# Side-chain changes in a nanobody against ribosomal protein uS19

The starting design is a 126-residue nanobody that sits against small ribosomal subunit protein uS19 of Synechococcus sp., using both its framework and its CDR loops.

Target sequence: MGRSLKKGPFIADSLLRKLEKQNDNDDKSVIKTWSRASTILPMMIGHTIAVHNGKSHIPVFITEQMVGHKLGEFAPTRTFKGHIKDKKGGR

Starting design: EVQLVESGGGVVQPGGSLRLSCAASGFTISDYNMYWYRQAAGIERELIASILSSGRTAYVDSVKGRFTISRDNSENTMYLQMNSLRAEDTGLYYCARALYPSLSRGIPYLGYPGYWGQGTLVTVSS

The two are predicted to dock like this:
Amino acid sequence: MGRSLKKGPFIADSLLRKLEKQNDNDDKSVIKTWSRASTILPMMIGHTIAVHNGKSHIPVFITEQMVGHKLGEFAPTRTFKGHIKDKKGGR
Amino acid sequence: EVQLVESGGGVVQPGGSLRLSCAASGFTISDYNMYWYRQAAGIERELIASILSSGRTAYVDSVKGRFTISRDNSENTMYLQMNSLRAEDTGLYYCARALYPSLSRGIPYLGYPGYWGQGTLVTVSS
């Protein structure tokens, strides 16, 4: 089992260690990370991970549907301005 | 229109306590994830606490055990109880609402903080 044992989804070591510690303690404190490239794993479900987008940490509450995606997919690098008319189809 | 109005900031000595309020209008706060951020001079805004529509809370390590986020859905108001305040807690405190309702499944950026209040100043000094 040579090369196939070395393959797996990428996750930053510091992020993984925090997640393992929190799961051992049943602790869901916000985890701040800069690792936009880390893959969302099943063990992350129910955590709030604040992912830096170059400007600030964007809170991402991990759900089952996100597993397999990268954290950065949920922390856009563009600034969004909220507007009450945008989602209602506006008049 | 969506409005968020923070209040309760002030000057307090180290070790003291303050309670911030965020009065929301134009939406029902229990439908959205809500956040507290703070900003010290010359520094980017820092997420400090979140309360999900479900009522579940989460805190960054620097405030965990000292700050408590809560809400009163009947008053449509979110709170931040700040205890054991330190000089590094000085800054402008903002409440924020996620762009989309929490039940909007399948939407990327669901939790992105898209609506902001004007902020309330907290100064911790001796």

Numbering runs sequentially along each chain, with no antibody scheme. The binder's framework, CDR1 and CDR2 meet the target's strands and nearby loops around V30, P59 and F61, while CDR3 covers target I58, F74, P76 and F80. All structures and binding outcomes here are computed, not measured, and may be mistaken.

Each trial makes one mutation in the reference, the best design so far.

## Trial 1: Y109L

Binder Y109, in CDR3, rests against target F74, P76 and F80. Should we worry that Y109L might wreck binding?

Result: No, it is predicted to enhance binding, and Y109L joins the reference. Leucine keeps the packing on P76 and F80 but gives up F74. A compact hydrophobic side chain may fit this patch better than a phenol ring.

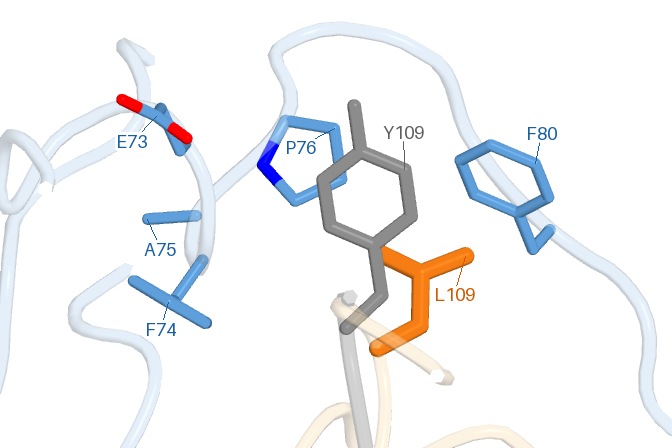
Y109L beside target E73, F74, P76 and F80, with the old side chain gray, the new one orange and target residues blue. Each close-up shows one of several predicted models, with close polar atoms joined by dashes; a bond that most other predictions lack is treated as absent in the text.

## Trial 2: P108K

Binder P108, in CDR3, only grazes target E73 and F74. Could P108K cost the binder some of its grip?

Result: No, the predicted grip tightens, and P108K is kept. Lysine forms a salt bridge with E73 and lies against F74. Its charged tip and hydrocarbon stem probably suit these acidic and aromatic neighbors.

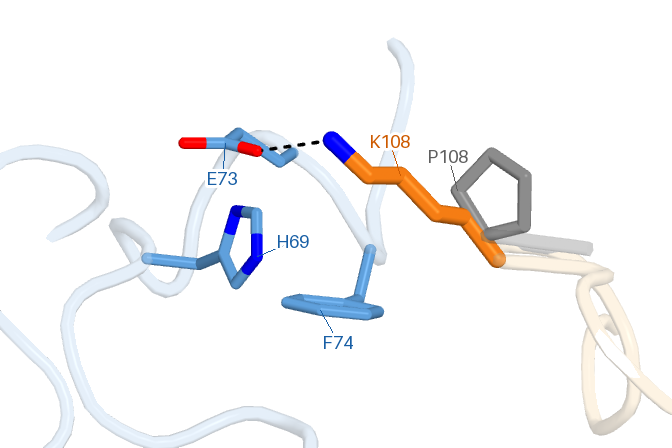
P108K beside target H69, E73 and F74.

## Trial 3: L109M

Binder L109 presses against target P76 and F80. Suppose someone swaps in L109M: is that an upgrade for binding?

Result: No, a predicted downgrade, so leucine stays. Methionine holds P76 but loses F80, and binder Y112 loses its own packing against P76. The flexible, unbranched chain seems to fill this space less well.

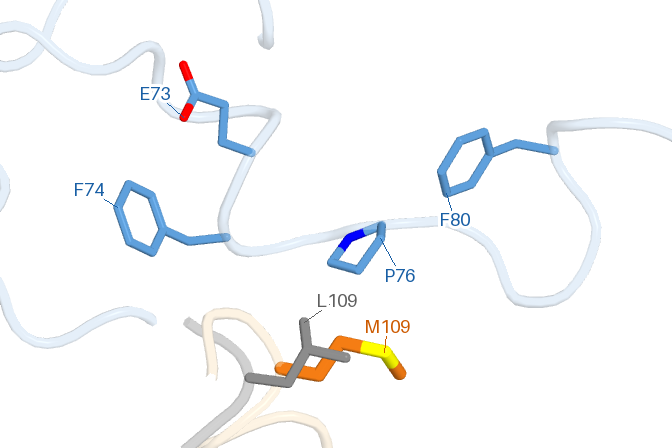
L109M beside target E73, F74, P76 and F80.

## Trial 4: G111N

Binder G111, in CDR3, just brushes target P59. Is there reason to fear that G111N spoils binding?

Result: No, predicted binding is about the same, and the reference keeps glycine. Asparagine skims target P59, V60, F61 and M66, apparently too lightly to matter.

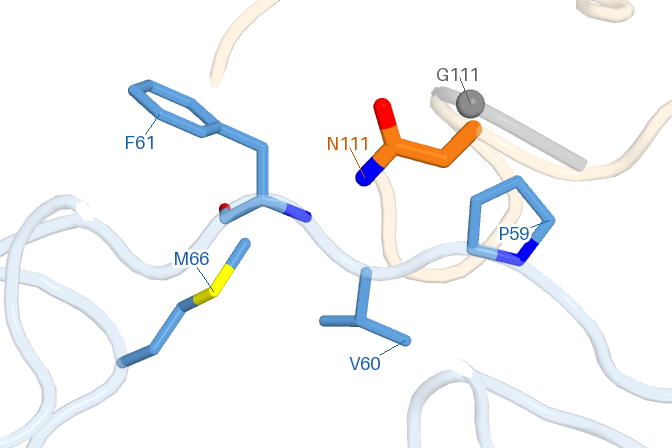
G111N beside target P59, V60, F61 and M66.

## Trial 5: L99S

Binder L99, in CDR3, leans on target F80. Could L99S loosen the binder's hold?

Result: Yes, the modelled hold loosens, so leucine remains. Serine makes no lasting contact with the target and is probably too short and polar to cover the F80 ring.

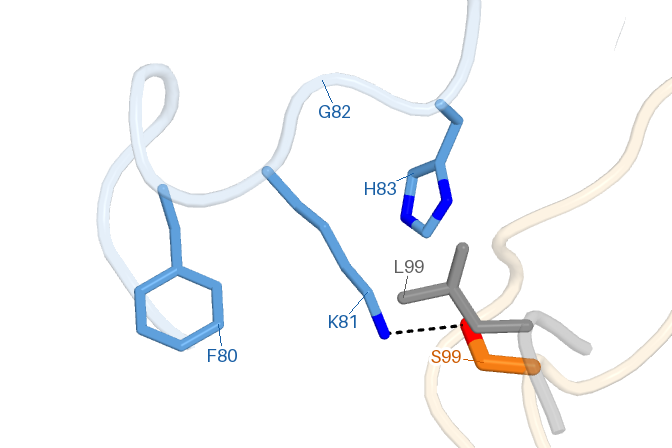
L99S beside target F80, K81, G82 and H83.

## Trial 6: G106S

Binder G106, in CDR3, has no consistent contact with the target. Would swapping in G106S be an upgrade?

Result: Yes, a predicted upgrade, and G106S is carried forward. Serine also stays off the target, but neighboring binder I107 now settles against target F74. Replacing a flexible glycine may steady the loop in a useful shape.

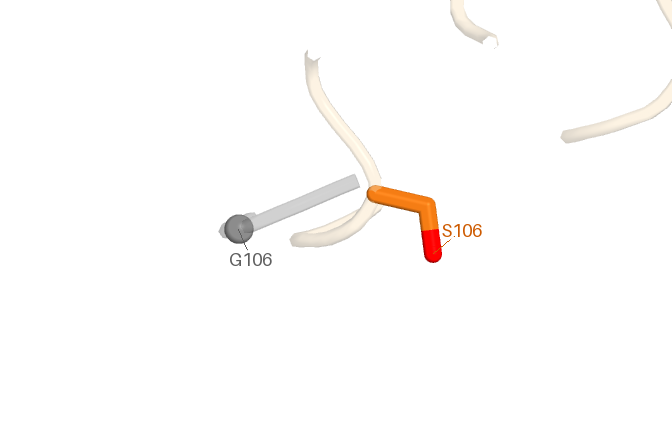
G106S, with the old binder laid onto the new pose and no target residue close enough to draw.

## Trial 7: Y100L

Binder Y100, also in CDR3, makes no lasting target contact. Should we be concerned that Y100L harms binding?

Result: No, binding is predicted to improve, and Y100L enters the reference. Leucine does not engage the target either, and binder V60 loses its packing against target K32. The contacts do not explain the gain.

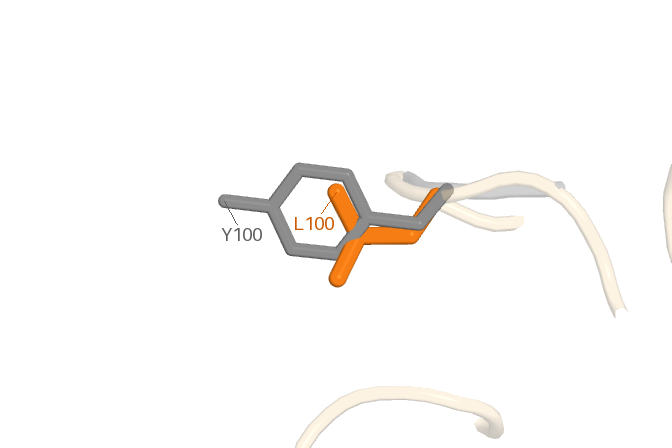
Y100L, with no target residue near enough to draw.

## Trial 8: K108R

Binder K108 lies against target E73 and F74, forming a salt bridge with E73. Could K108R cost some grip?

Result: No, the computed grip stays much as before, and lysine is retained. Arginine preserves these contacts and adds a hydrogen bond to target H69, without clear benefit. The long, positive side chain they share is probably what counts.

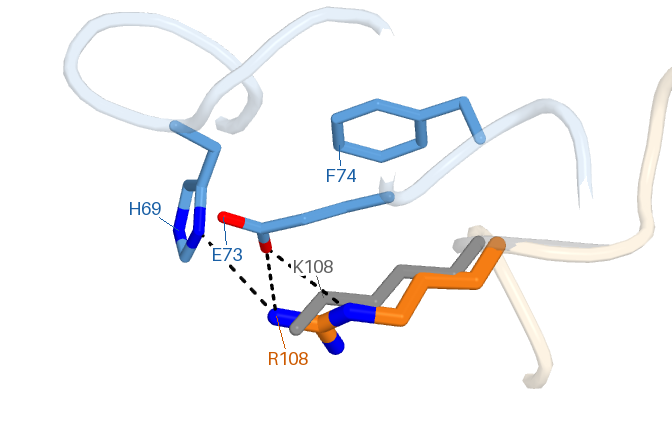
K108R beside target H69, E73 and F74.

## Trial 9: Y59E

Binder Y59, in CDR2, makes a backbone-to-backbone hydrogen bond with target V30. Suppose Y59E goes in: is that a step up?

Result: No, the prediction is more of a wash, and tyrosine stays. The bond survives, presumably because it needs no side-chain atoms. Binder Y115 also gains a hydrogen bond to the backbone of target G82, with no net advantage.

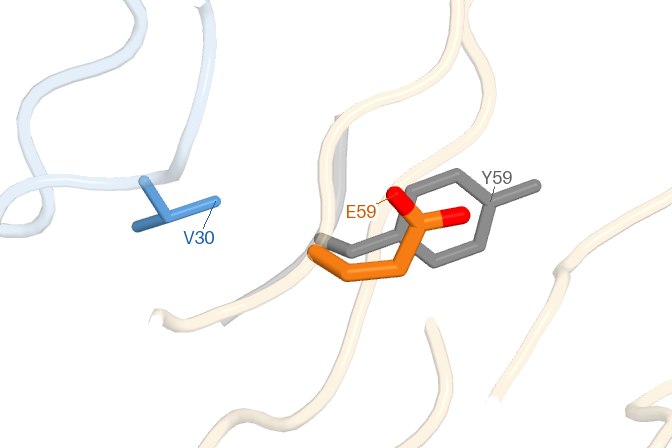
Y59E beside target V30.

## Trial 10: R56T

Binder R56, in CDR2, hydrogen-bonds to the backbone of target G46 and rests on target F61. Should we worry about binding with R56T?

Result: No, it is predicted to leave binding about where it is, and the reference is unchanged. Threonine loses the bond and scarcely reaches F61, suggesting that arginine's contacts add little overall.

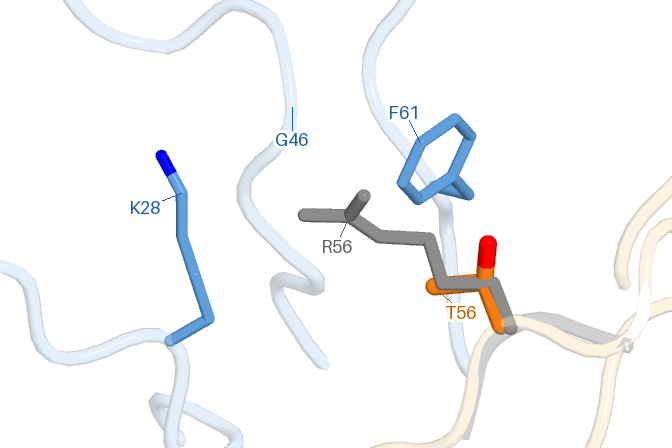
R56T beside target K28, G46 and F61.

## Trial 11: Y112P

Binder Y112, in CDR3, nestles against target I58, P76 and F80 and hydrogen-bonds to the backbone of target R78 and F80. Could Y112P weaken the grip?

Result: Yes, the predicted grip loosens sharply, so tyrosine stays. The variant cannot be placed reliably on the target, leaving its contacts unknown. Proline removes the aromatic ring and hydroxyl, and may also distort the loop.

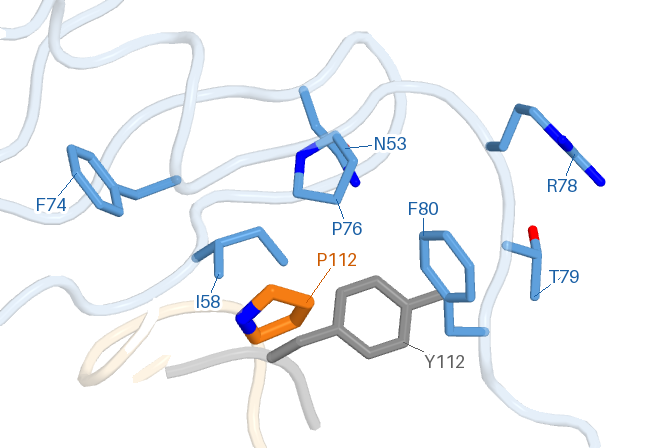
Y112P beside target I58, P76, R78 and F80.

## Trial 12: A58L

Binder A58, in CDR2, lightly touches target K28, V30 and T48. Would A58L be an upgrade?

Result: No, a large predicted downgrade, and alanine remains. Leucine does pack against T48, so the contacts alone do not explain the loss. Its bulk may crowd the spot beside binder Y59's backbone bond.

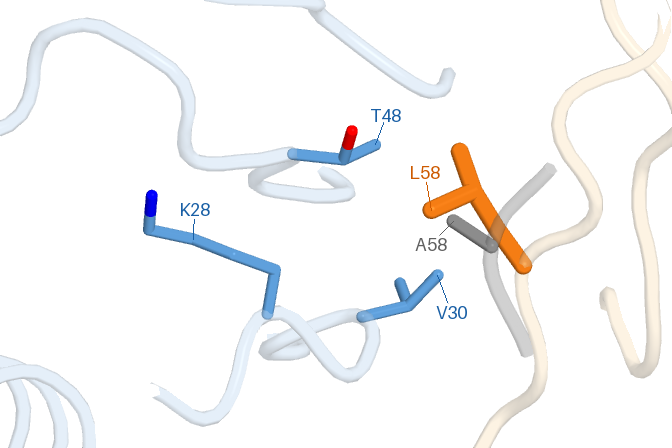
A58L beside target K28, V30 and T48.

## Trial 13: Y35N

Binder Y35, in CDR1, sits against target P59. Is there cause to worry that Y35N hurts binding?

Result: Yes, binding is predicted to worsen, and tyrosine is kept. Asparagine hardly reaches P59, and new packing of binder A58 against target T48 does not compensate. An aromatic face probably covers proline better than a small amide can.

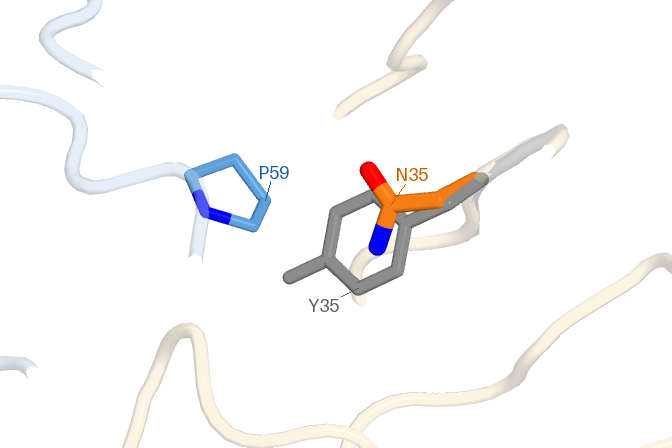
Y35N beside target P59.

## Trial 14: Y112N

Binder Y112 contacts target I58, P76 and F80 and bonds to the target backbone at R78 and F80. Could Y112N cost the binder some of its hold?

Result: Yes, the predicted hold is far weaker, and the reference stands. No trustworthy bound arrangement emerges. Since asparagine lacks proline's backbone constraint, losing the tyrosine side chain is the likelier common cause.

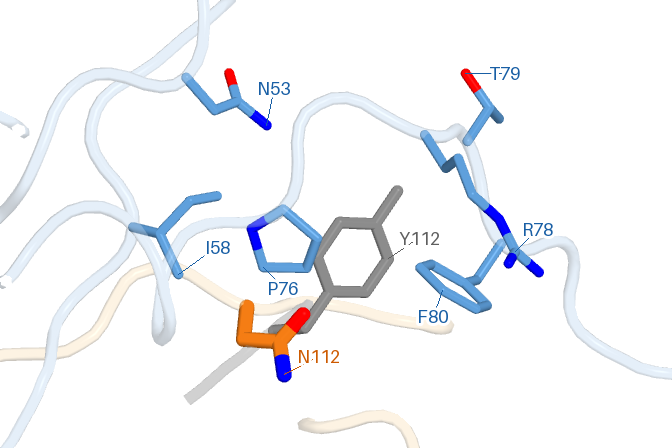
Y112N, laid onto the earlier design's pose, beside target I58, P76, R78 and F80.

## Trial 15: Y59L

Binder Y59 pairs its backbone with that of target V30. Suppose someone swaps in Y59L: does binding improve?

Result: No, it is predicted to be roughly a wash, so tyrosine remains. The backbone bond persists, and binder L99 gains packing against target G82. With aromatic, acidic and aliphatic residues faring alike, this side chain seems to matter little.

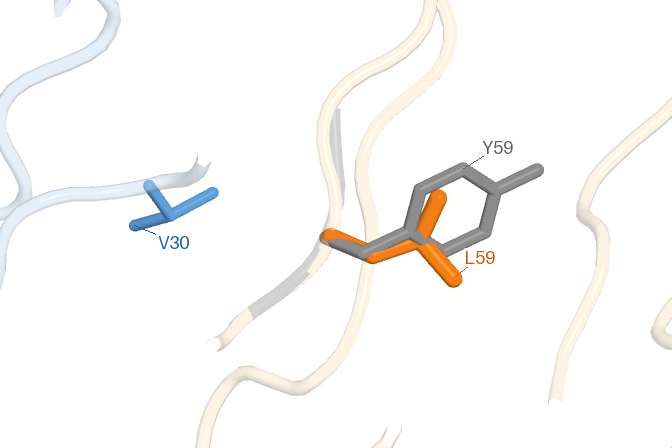
Y59L beside target V30.

## Trial 16: L109G

Binder L109 lies against target P76 and F80. Should we worry that L109G might undermine binding?

Result: Yes, binding is predicted to worsen greatly, and leucine stays. Glycine only skims target E73, F74, P76 and F80. Binder Y112 loses its hydrogen bond to F80, and binder Y115 its packing against target G82, suggesting that leucine also braces the surrounding loop.

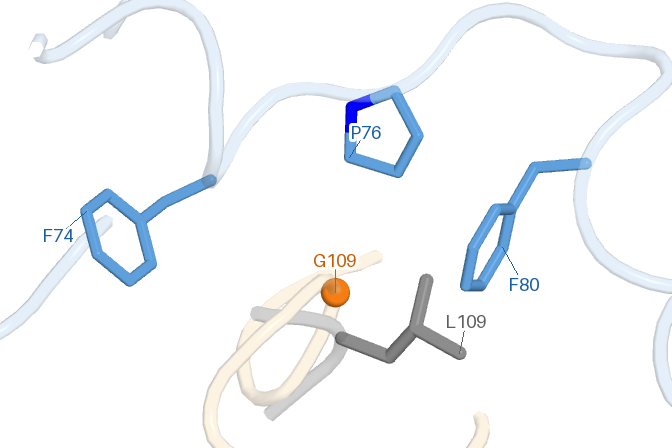
L109G beside target F74, P76 and F80.

## Y100L + G106S + P108K + Y109L

The best design is the reference reached in trial 7, carrying these four CDR3 mutations. It is predicted to bind far better than the start, and its interface is modelled with confidence.

Final design: EVQLVESGGGVVQPGGSLRLSCAASGFTISDYNMYWYRQAAGIERELIASILSSGRTAYVDSVKGRFTISRDNSENTMYLQMNSLRAEDTGLYYCARALLPSLSRSIKLLGYPGYWGQGTLVTVSS

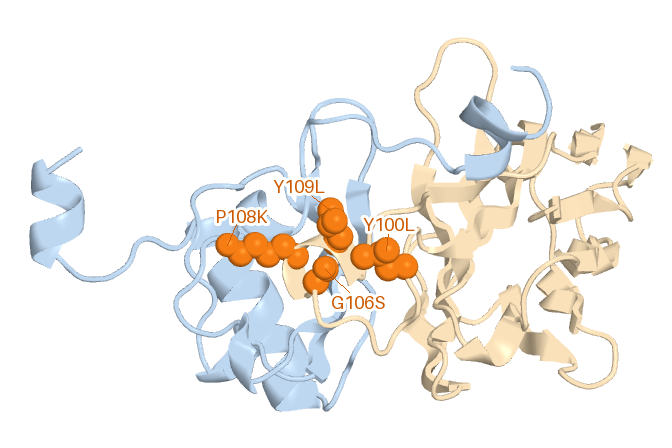
The whole final complex, with the target pale blue, the binder pale orange and the side chains of Y100L + G106S + P108K + Y109L as orange spheres.

## What this target wants from a binder

The predictions favor a CDR3 that covers the target's hydrophobic I58, P76 and F80. That calls for tyrosine at binder position 112, offering both packing and hydrogen bonds, with leucines at 109 and 99. They also favor lysine or arginine at binder 108, facing target E73 and F74, and tyrosine at binder 35, against target P59. Binder S106 and L100 appear to help indirectly.

The modelled interface tolerates the substitutions tried at binder 56, 59 and 111, so gaining or losing a contact need not change predicted binding. What the predictions advise against in the binder is replacing Y112, putting small polar residues at 35 or 99, using glycine or methionine at 109, and enlarging A58 to leucine.